# Side-chain replacements in a minibinder against a YlxR domain protein

Target, a YlxR domain-containing protein from unclassified Zetaproteobacteria: MQRSCLACRKQTDKATLLRIVVDEDGQVWPDVLQKAPGRGAYVCWQSKCLSHIHERQFVRAWKGRQIADGQAALLQERASSAVLQLCRQGFRRLRSALSIGRDAVMHRMWDKAPMLVLLASNAGAALHRQIEDACGKRQATGLKTTLVIFGDSATLSDIVERDVVSVLALNDSPACASLRQYCLYYRQLRETE

Starting binder, 63 residues: EPLLTEEDEKLSAREQAEKMTRNFAGELGIDPEDISYEETAKLLGEISPPWGRQFQKILKKEQ

Backbone model:
């Protein structure tokens, strides 16, 4: 099923796009799960697309609907917030599988399974280098390793409900697939262009 | 698939809340028995505000 991004007009599978909907008060909301009722519009999971939506594009997409003022300016934050909560729920669900903190993550690097690693943007240079080196060594041996710079330490600490978290990891199993995708979407929403 | 359909408007408020909770829990990979209506309302409001709003209306049906 093909849809066009409201901002850049690129046509692609709707499953790879952020769906957005308008409510009865004219507020525009992300529909990350693609389950909200009503006619949807679509936008790329890219900060450049979300930040370049114009109000008239909403009016065109939902002809005959009232659209409240200022909705384009709110959408990127609303999408980031929704995705972050989905990440939090994913980490809660997989809590027993998490390695949190430097020592635990470095121990997990010996595991042969695919791995997802989240590292805070404000991690110290030594930790950053250590994690990058370990991930690189795993990749060099053919072990699938996804490293995501995921917000700052406050963000990581919040989503795993622990104090002072700069790095965490888990095996990238099928049970983790949705969580990995939400983590990647969150990073994409926060990238500046 | 929406969390409720238009046909579900015929269900009681309790039945609608239960169906929304089960469907939403399924989307999150959570056992429906492990999430309360209060927690469902909170998470829906953060993840899908339009559904969160509808869920709150359903919970307040007896006003």

The target's site combined strand and loop residues between Val21 and Pro37 with a helical face bearing Gln85, Leu86, Gln89 and Arg93. Acidic Asp23, Glu24 and Asp25 lay near nonpolar Trp29, with Leu33 and basic Lys35 further along the chain. All structures and binding outcomes here were computed, not measured.

Each variant was made from the current lead, initially the starting binder, and compared with it. Replaced residues are always the binder's.

## 1. Positions 1, 28, 43 and 46

For aspartate in place of Glu1, methionine in place of Leu28 and Glu46, and valine in place of Leu43, the predicted binding verdict was unfavorable. The original residues had engaged target Lys35, Arg93, Gln85 and Gln89. The variant could not be placed reliably, leaving the cause unresolved.

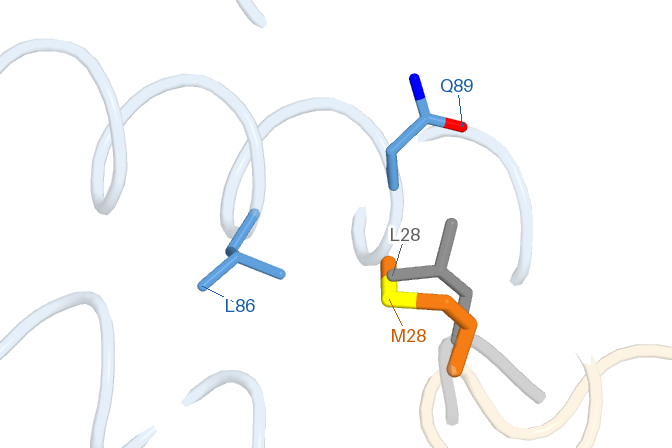
Methionine in place of Leu28 near target Leu86 and Gln89, with the old side chain gray, the new one orange and target residues blue. In every panel, a dashed line is a polar contact in that particular model; only those that persist from model to model count as bonds in the text.

## 2. Positions 43 and 47

Glutamine in place of Leu43, with valine in place of Ile47, greatly weakened predicted affinity. Leu43 had rested against target Gln85 and Gln89, and Ile47 against target Leu33, Gln85 and Leu86. No dependable pose emerged. Making one side chain polar and shortening the other probably eroded helix 3's nonpolar face.

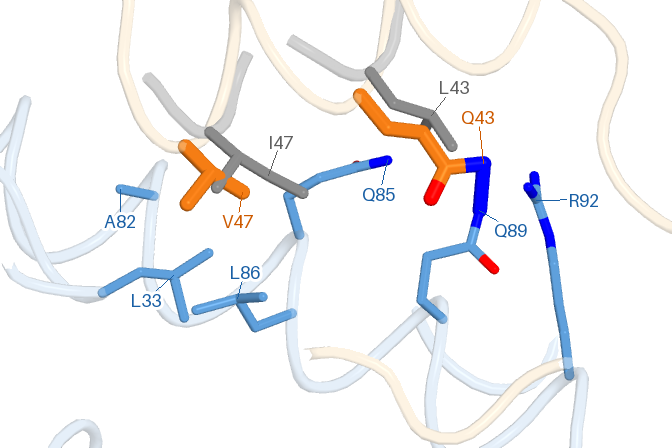
Gln43 and Val47 near target Leu33, Gln85, Leu86 and Gln89.

## 3. Positions 49 and 51

Tyrosine in place of both Pro49 and Trp51 left predicted affinity far higher. Pro49 had packed only against target Trp29. Tyr49 also reached target Val21 and hydrogen-bonded to target Asp23 and, backbone to backbone, Pro30. Tyr51 lay against target Leu33, Lys35 and Ala36, without tryptophan's hydrogen bond to the Lys35 backbone.

Binder Ile47 and Ser48 gained hydrogen bonds to target Val32 and Asp31, while binder Glu1 and Glu27 lost their bonds to target Lys35. Neither tyrosine could be credited alone, and both were carried forward.

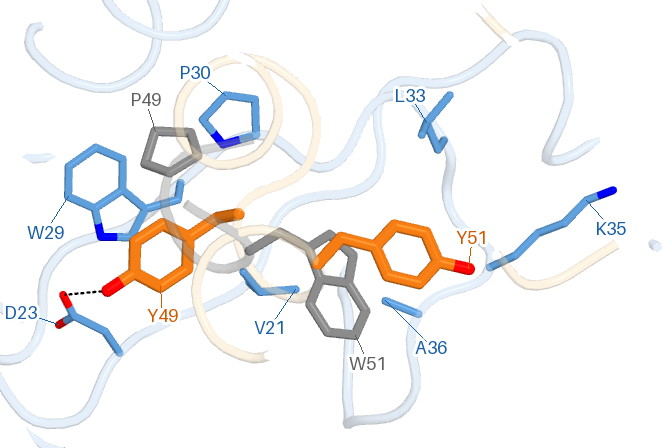
Tyrosines at 49 and 51 beside target Asp23, Trp29, Leu33 and Lys35.

## 4. Positions 1 and 46

With aspartate in place of both Glu1 and Glu46, the binder was predicted to underperform the current lead. Asp1 gained a backbone hydrogen bond to target Lys35, but Asp46 only grazed target Gln85, to which Glu46 had hydrogen-bonded. Aspartate, one carbon shorter, may have lacked the reach. Binder Leu28 also lost its bond to target Arg93.

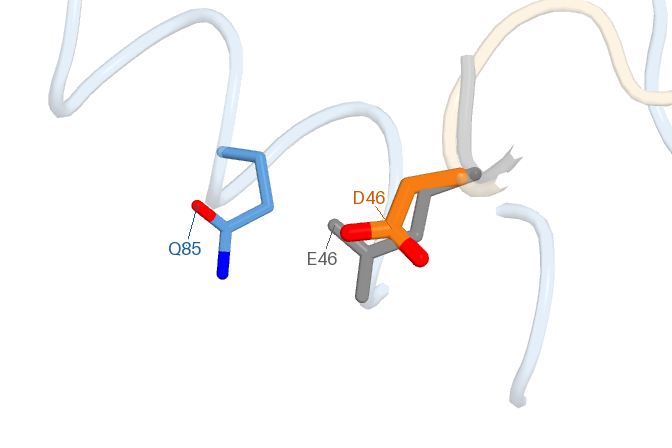
Aspartate in place of Glu46 beside target Gln85.

## 5. Position 51

For asparagine in place of Tyr51, the computed verdict was favorable. The ring had packed against target Leu33, Lys35 and Ala36. The smaller amide kept Ala36 and hydrogen-bonded to the Lys35 backbone, suggesting that a compact donor suited this loop. Binder Glu1, Leu3 and Glu27 also closed onto target Lys35, although the bonds to target Asp31 and Val32 disappeared. This variant became the current lead.

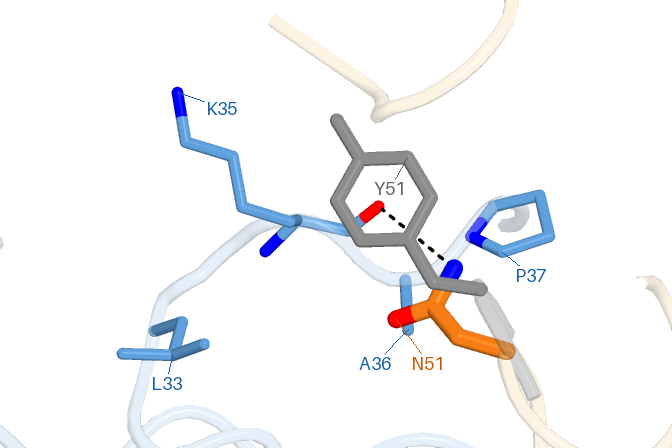
Asparagine in place of Tyr51 beside target Leu33, Lys35, Ala36 and Pro37.

## 6. Positions 13 and 49

Proline in place of Ala13, with glycine in place of Tyr49, sharply weakened modelled affinity. Glycine, having no side chain, gave up nearly all the packing on target Trp29. Position 13 made no lasting target contact, but proline could have strained helix 2, so either replacement might have been responsible.

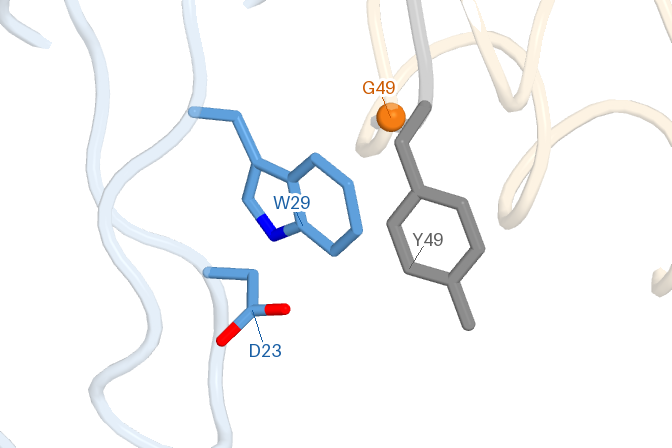
Glycine in place of Tyr49 near target Asp23 and Trp29.

## 7. Positions 30 and 46

Valine in place of Ile30, with histidine in place of Glu46, left expected affinity lower. Val30 newly touched target Arg93. His46 still packed on target Gln85 but switched its hydrogen bond to target Ser81. Binder Leu28 lost its bond to target Arg93, and binder Ile47 shifted from target Gln85 to Val32 and Ala82, apparently a poor exchange overall.

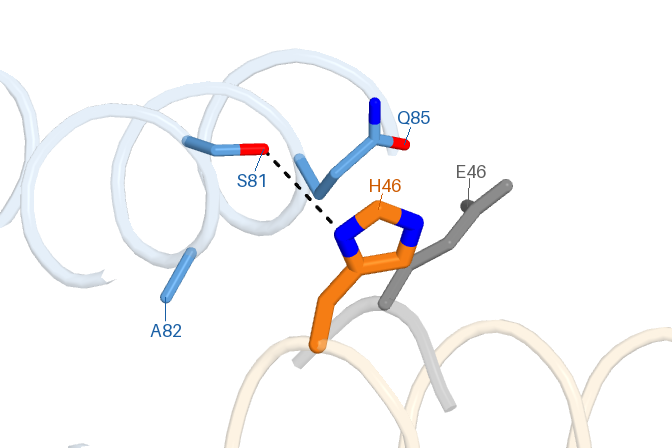
Histidine in place of Glu46 beside target Ser81, Ala82 and Gln85.

## 8. Positions 28, 46, 51 and 53

With arginine in place of Leu28, glutamine in place of Glu46, lysine in place of Asn51 and aspartate in place of Arg53, predicted binding fell far below the current lead's. No pose was trustworthy, but charge repulsion was plausible. Arg53 had formed salt bridges with target Asp23, Glu24 and Asp25, and the new positive residues occupied positions that had met target Arg93 and Lys35.

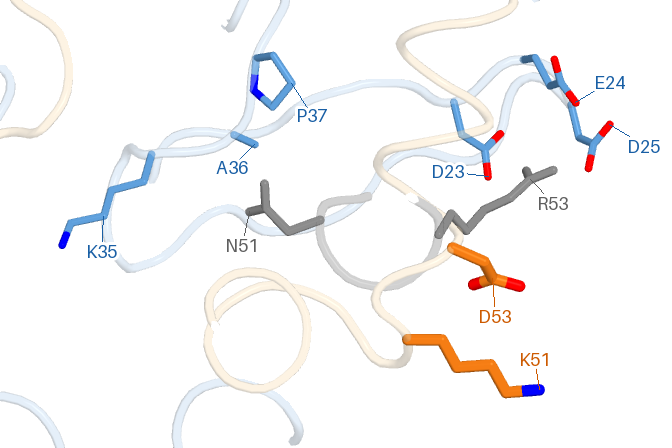
Asp53 and Lys51 near target Asp23, Glu24, Asp25 and Lys35.

## 9. Positions 1, 3, 14 and 62

For methionine in place of Glu1, phenylalanine in place of Leu3, glutamate in place of Arg14 and leucine in place of Glu62, the predicted verdict was favorable. Met1 kept the backbone bond to target Lys35, and Phe3 packed against that lysine as leucine had. Positions 14 and 62 stayed off the interface, and binder Arg53 lost its bridge to target Asp25. The contacts did not explain the gain. All four replacements entered the current lead.

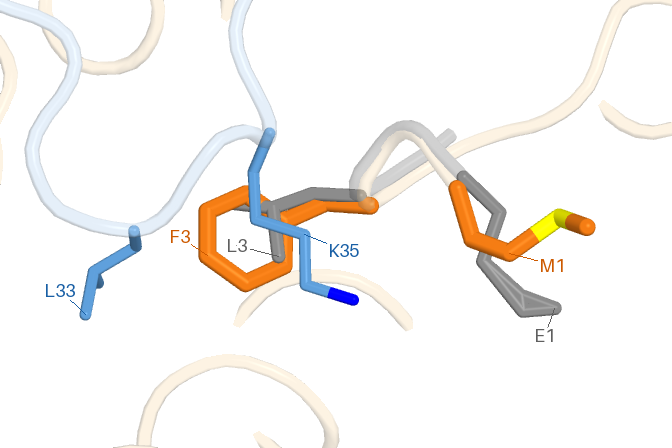
Met1 and Phe3 near target Leu33 and Lys35.

## 10. Position 27

Arginine in place of Glu27 greatly weakened computed affinity. Glutamate, on helix 2, had packed against target Leu33 and Lys35 and formed a salt bridge with the lysine. The variant had no reliable pose, probably because an attraction had become a repulsion.

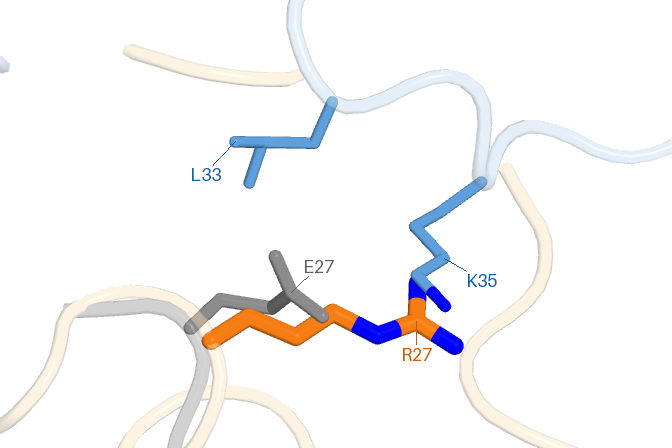
Arginine in place of Glu27, overlaid on the current lead's pose, near target Leu33 and Lys35.

## 11. Positions 3, 28, 29 and 30

Tryptophan in place of Phe3, Leu28 and Gly29, with glutamate in place of Ile30, left predicted affinity far lower. Trp3 added contact with target Leu33, Trp28 with target Leu33, Leu86 and Tyr182, and Glu30 with target Arg93, while binder Trp29 made only glancing contact. However, binder Glu27 stopped packing on target Leu33 and Lys35, and binder Leu43 on target Gln85. The added bulk may have disturbed the existing fit.

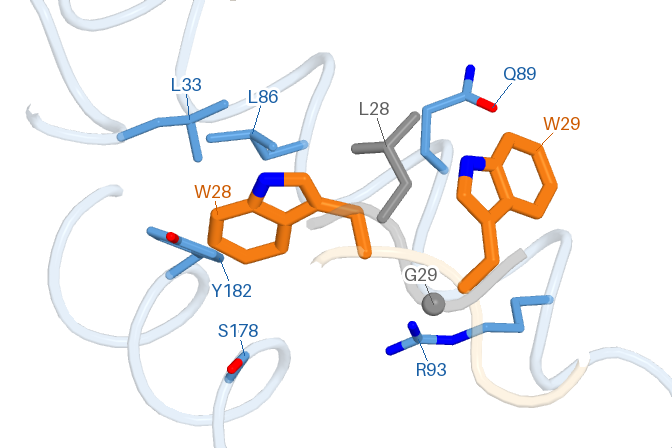
Tryptophans at 28 and 29 near target Leu33, Leu86, Arg93 and Tyr182.

## 12. Position 46

With glutamine in place of Glu46, the binder was predicted to roughly match the current lead, which was retained. The amide preserved both the hydrogen bond and the packing with target Gln85. Length and hydrogen bonding therefore seemed to matter more here than charge.

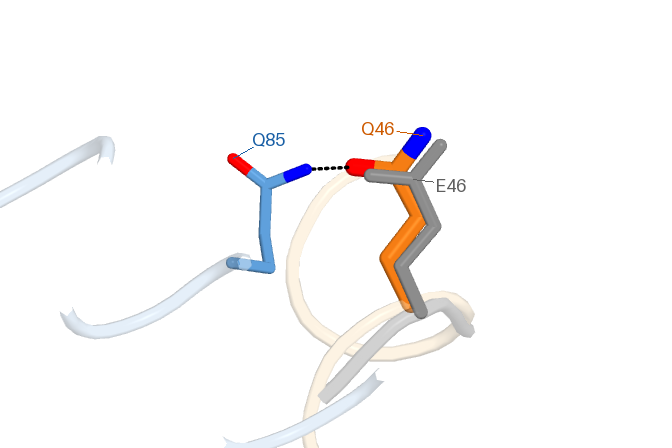
Glutamine in place of Glu46 beside target Gln85.

## 13. Positions 28 and 53

For phenylalanine in place of Leu28 and lysine in place of Arg53, the modelled verdict was strongly unfavorable. Leu28 had bonded through its backbone to target Arg93, and Arg53 had bridged target Asp23 and Glu24. The variant's position was uncertain. The ring may have crowded the interface, or lysine may have spanned the acids less well than arginine's broad guanidinium group.

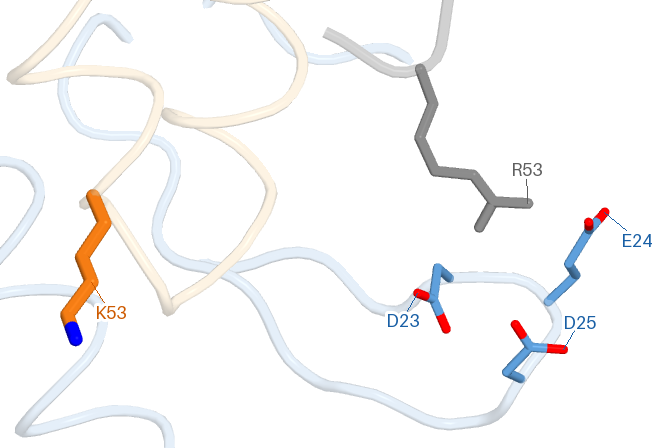
Lysine in place of Arg53, overlaid on the current lead's pose, near target Asp23, Glu24 and Asp25.

## 14. Position 49

Leucine in place of Tyr49 left predicted affinity about as it was, and was not adopted. In the current lead, tyrosine's only steady partner was target Trp29, and leucine packed there too. A sizeable nonpolar surface appeared sufficient, aromatic or not.

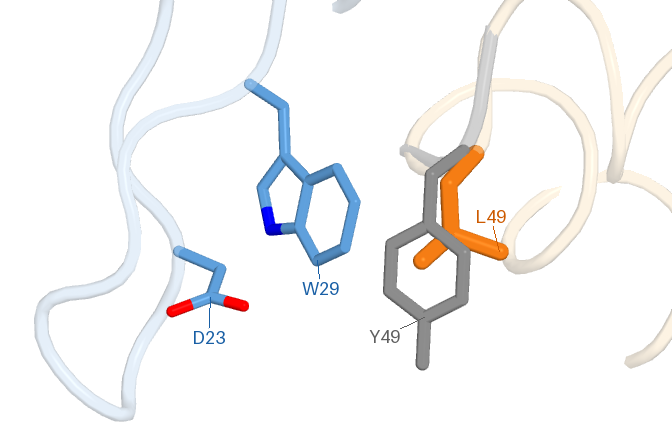
Leucine in place of Tyr49 near target Asp23 and Trp29.

## 15. Position 27

Aspartate in place of Glu27 seemed to leave computed affinity roughly unchanged, and the current lead stood. The shorter acid stopped packing on target Lys35 but kept the salt bridge and the contact with target Leu33. Charge evidently counted for more than length here.

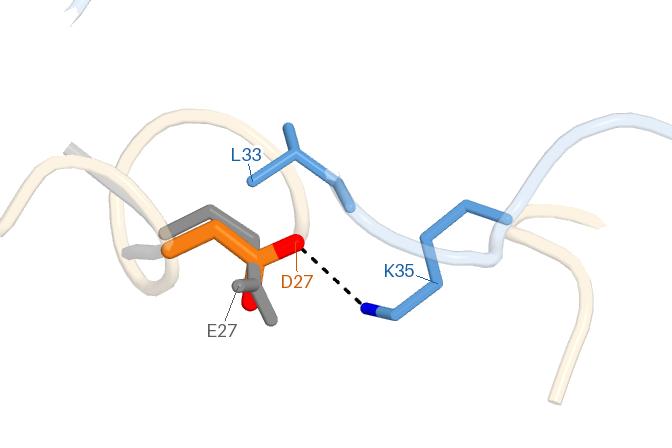
Aspartate in place of Glu27 beside target Leu33 and Lys35.

## 16. Position 49

With arginine in place of Tyr49, the binder was predicted to fall far short of the current lead, and no credible pose was found. Despite the nearby target Asp23, a flexible, charged side chain apparently could not cover target Trp29 as tyrosine or leucine had.

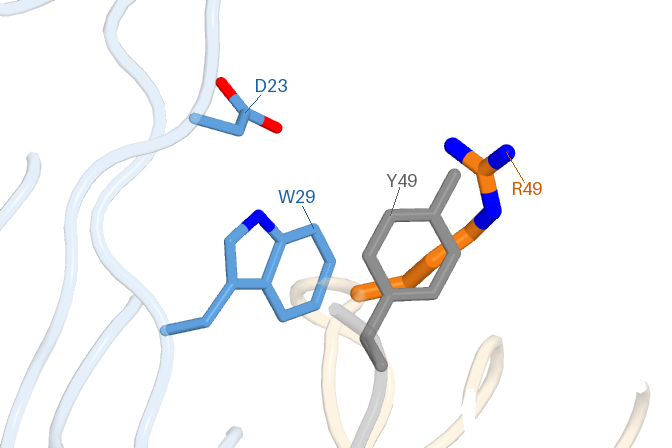
Arginine in place of Tyr49, overlaid on the current lead's pose, near target Asp23 and Trp29.

## 17. Position 30

For tryptophan in place of Ile30, the predicted verdict was unfavorable. Isoleucine had only brushed target Arg93, and the larger ring did no more against target Gln89 and Arg92. Binder Asn51 lost its hydrogen bond to the backbone of target Lys35, a possible indirect cause.

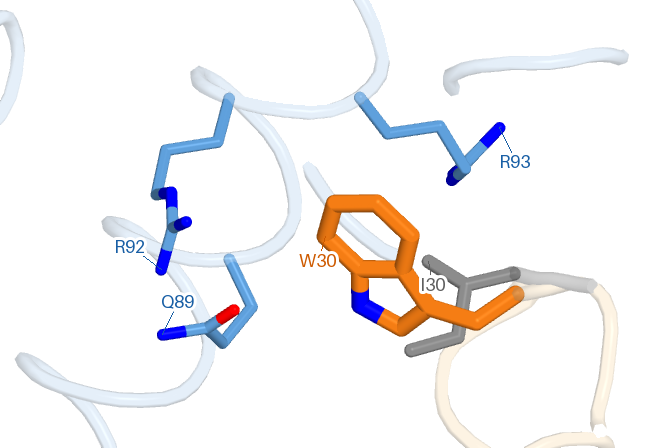
Tryptophan in place of Ile30 near target Gln89, Arg92 and Arg93.

## 18. Positions 1, 49, 50 and 51

Proline in place of Met1, glycine in place of Tyr49, alanine in place of Pro50 and methionine in place of Asn51 greatly weakened predicted affinity. Pro1 kept the backbone bond to target Lys35, but Gly49 and Ala50 largely abandoned the packing on target Val21, Trp29 and Ala36. Met51 traded its hydrogen bond for packing on target Lys35 and Ala36, and binder Glu27 lost its salt bridge. These losses probably acted together.

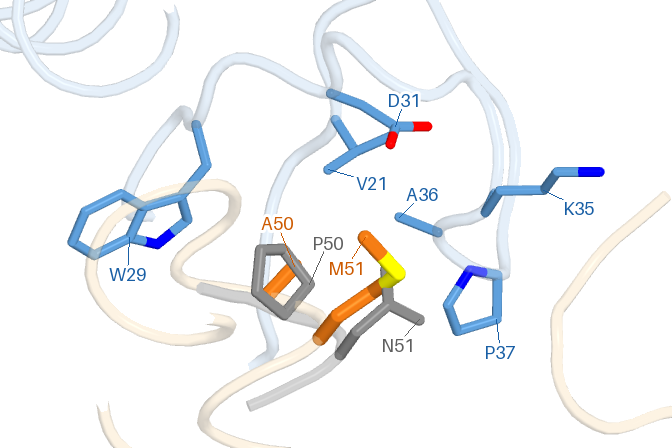
Ala50 and Met51 near target Val21, Trp29, Lys35 and Ala36.

## Final design and the target's preferences

The best design was variant 9, with Met1, Phe3, Glu14, Tyr49, Asn51 and Leu62. It had a confidently modelled interface and was predicted to bind far better than the start.

Final binder: MPFLTEEDEKLSAEEQAEKMTRNFAGELGIDPEDISYEETAKLLGEISYPNGRQFQKILKKLQ

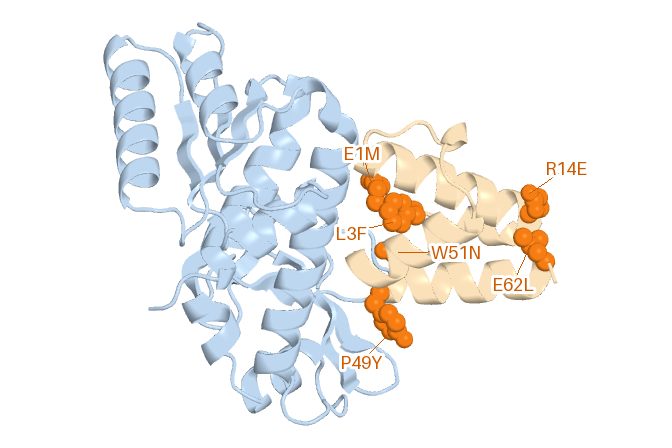
The final complex, target pale blue and binder pale orange, with side chains that differ from the start as orange spheres.

The clearest preferences came from single replacements. The predictions favored tyrosine or leucine at binder position 49 against target Trp29, an acid at 27 facing target Lys35, and asparagine at 51 bonding to that lysine's backbone. Glutamate or glutamine at 46 suited target Gln85.

Grouped replacements less directly supported keeping binder Leu28, Leu43 and Ile47 along the target helix, Pro50 against target Val21, Trp29 and Ala36, and Arg53 at the acidic patch. Binder Phe24, never varied, covered target Leu33, while Met1 and Phe3 met target Lys35.

The predictions disfavored arginine at 27 or 49 and tryptophan at 30. Glycine at 49 and aromatic bulk at 28 also fared poorly, though only ever alongside other replacements.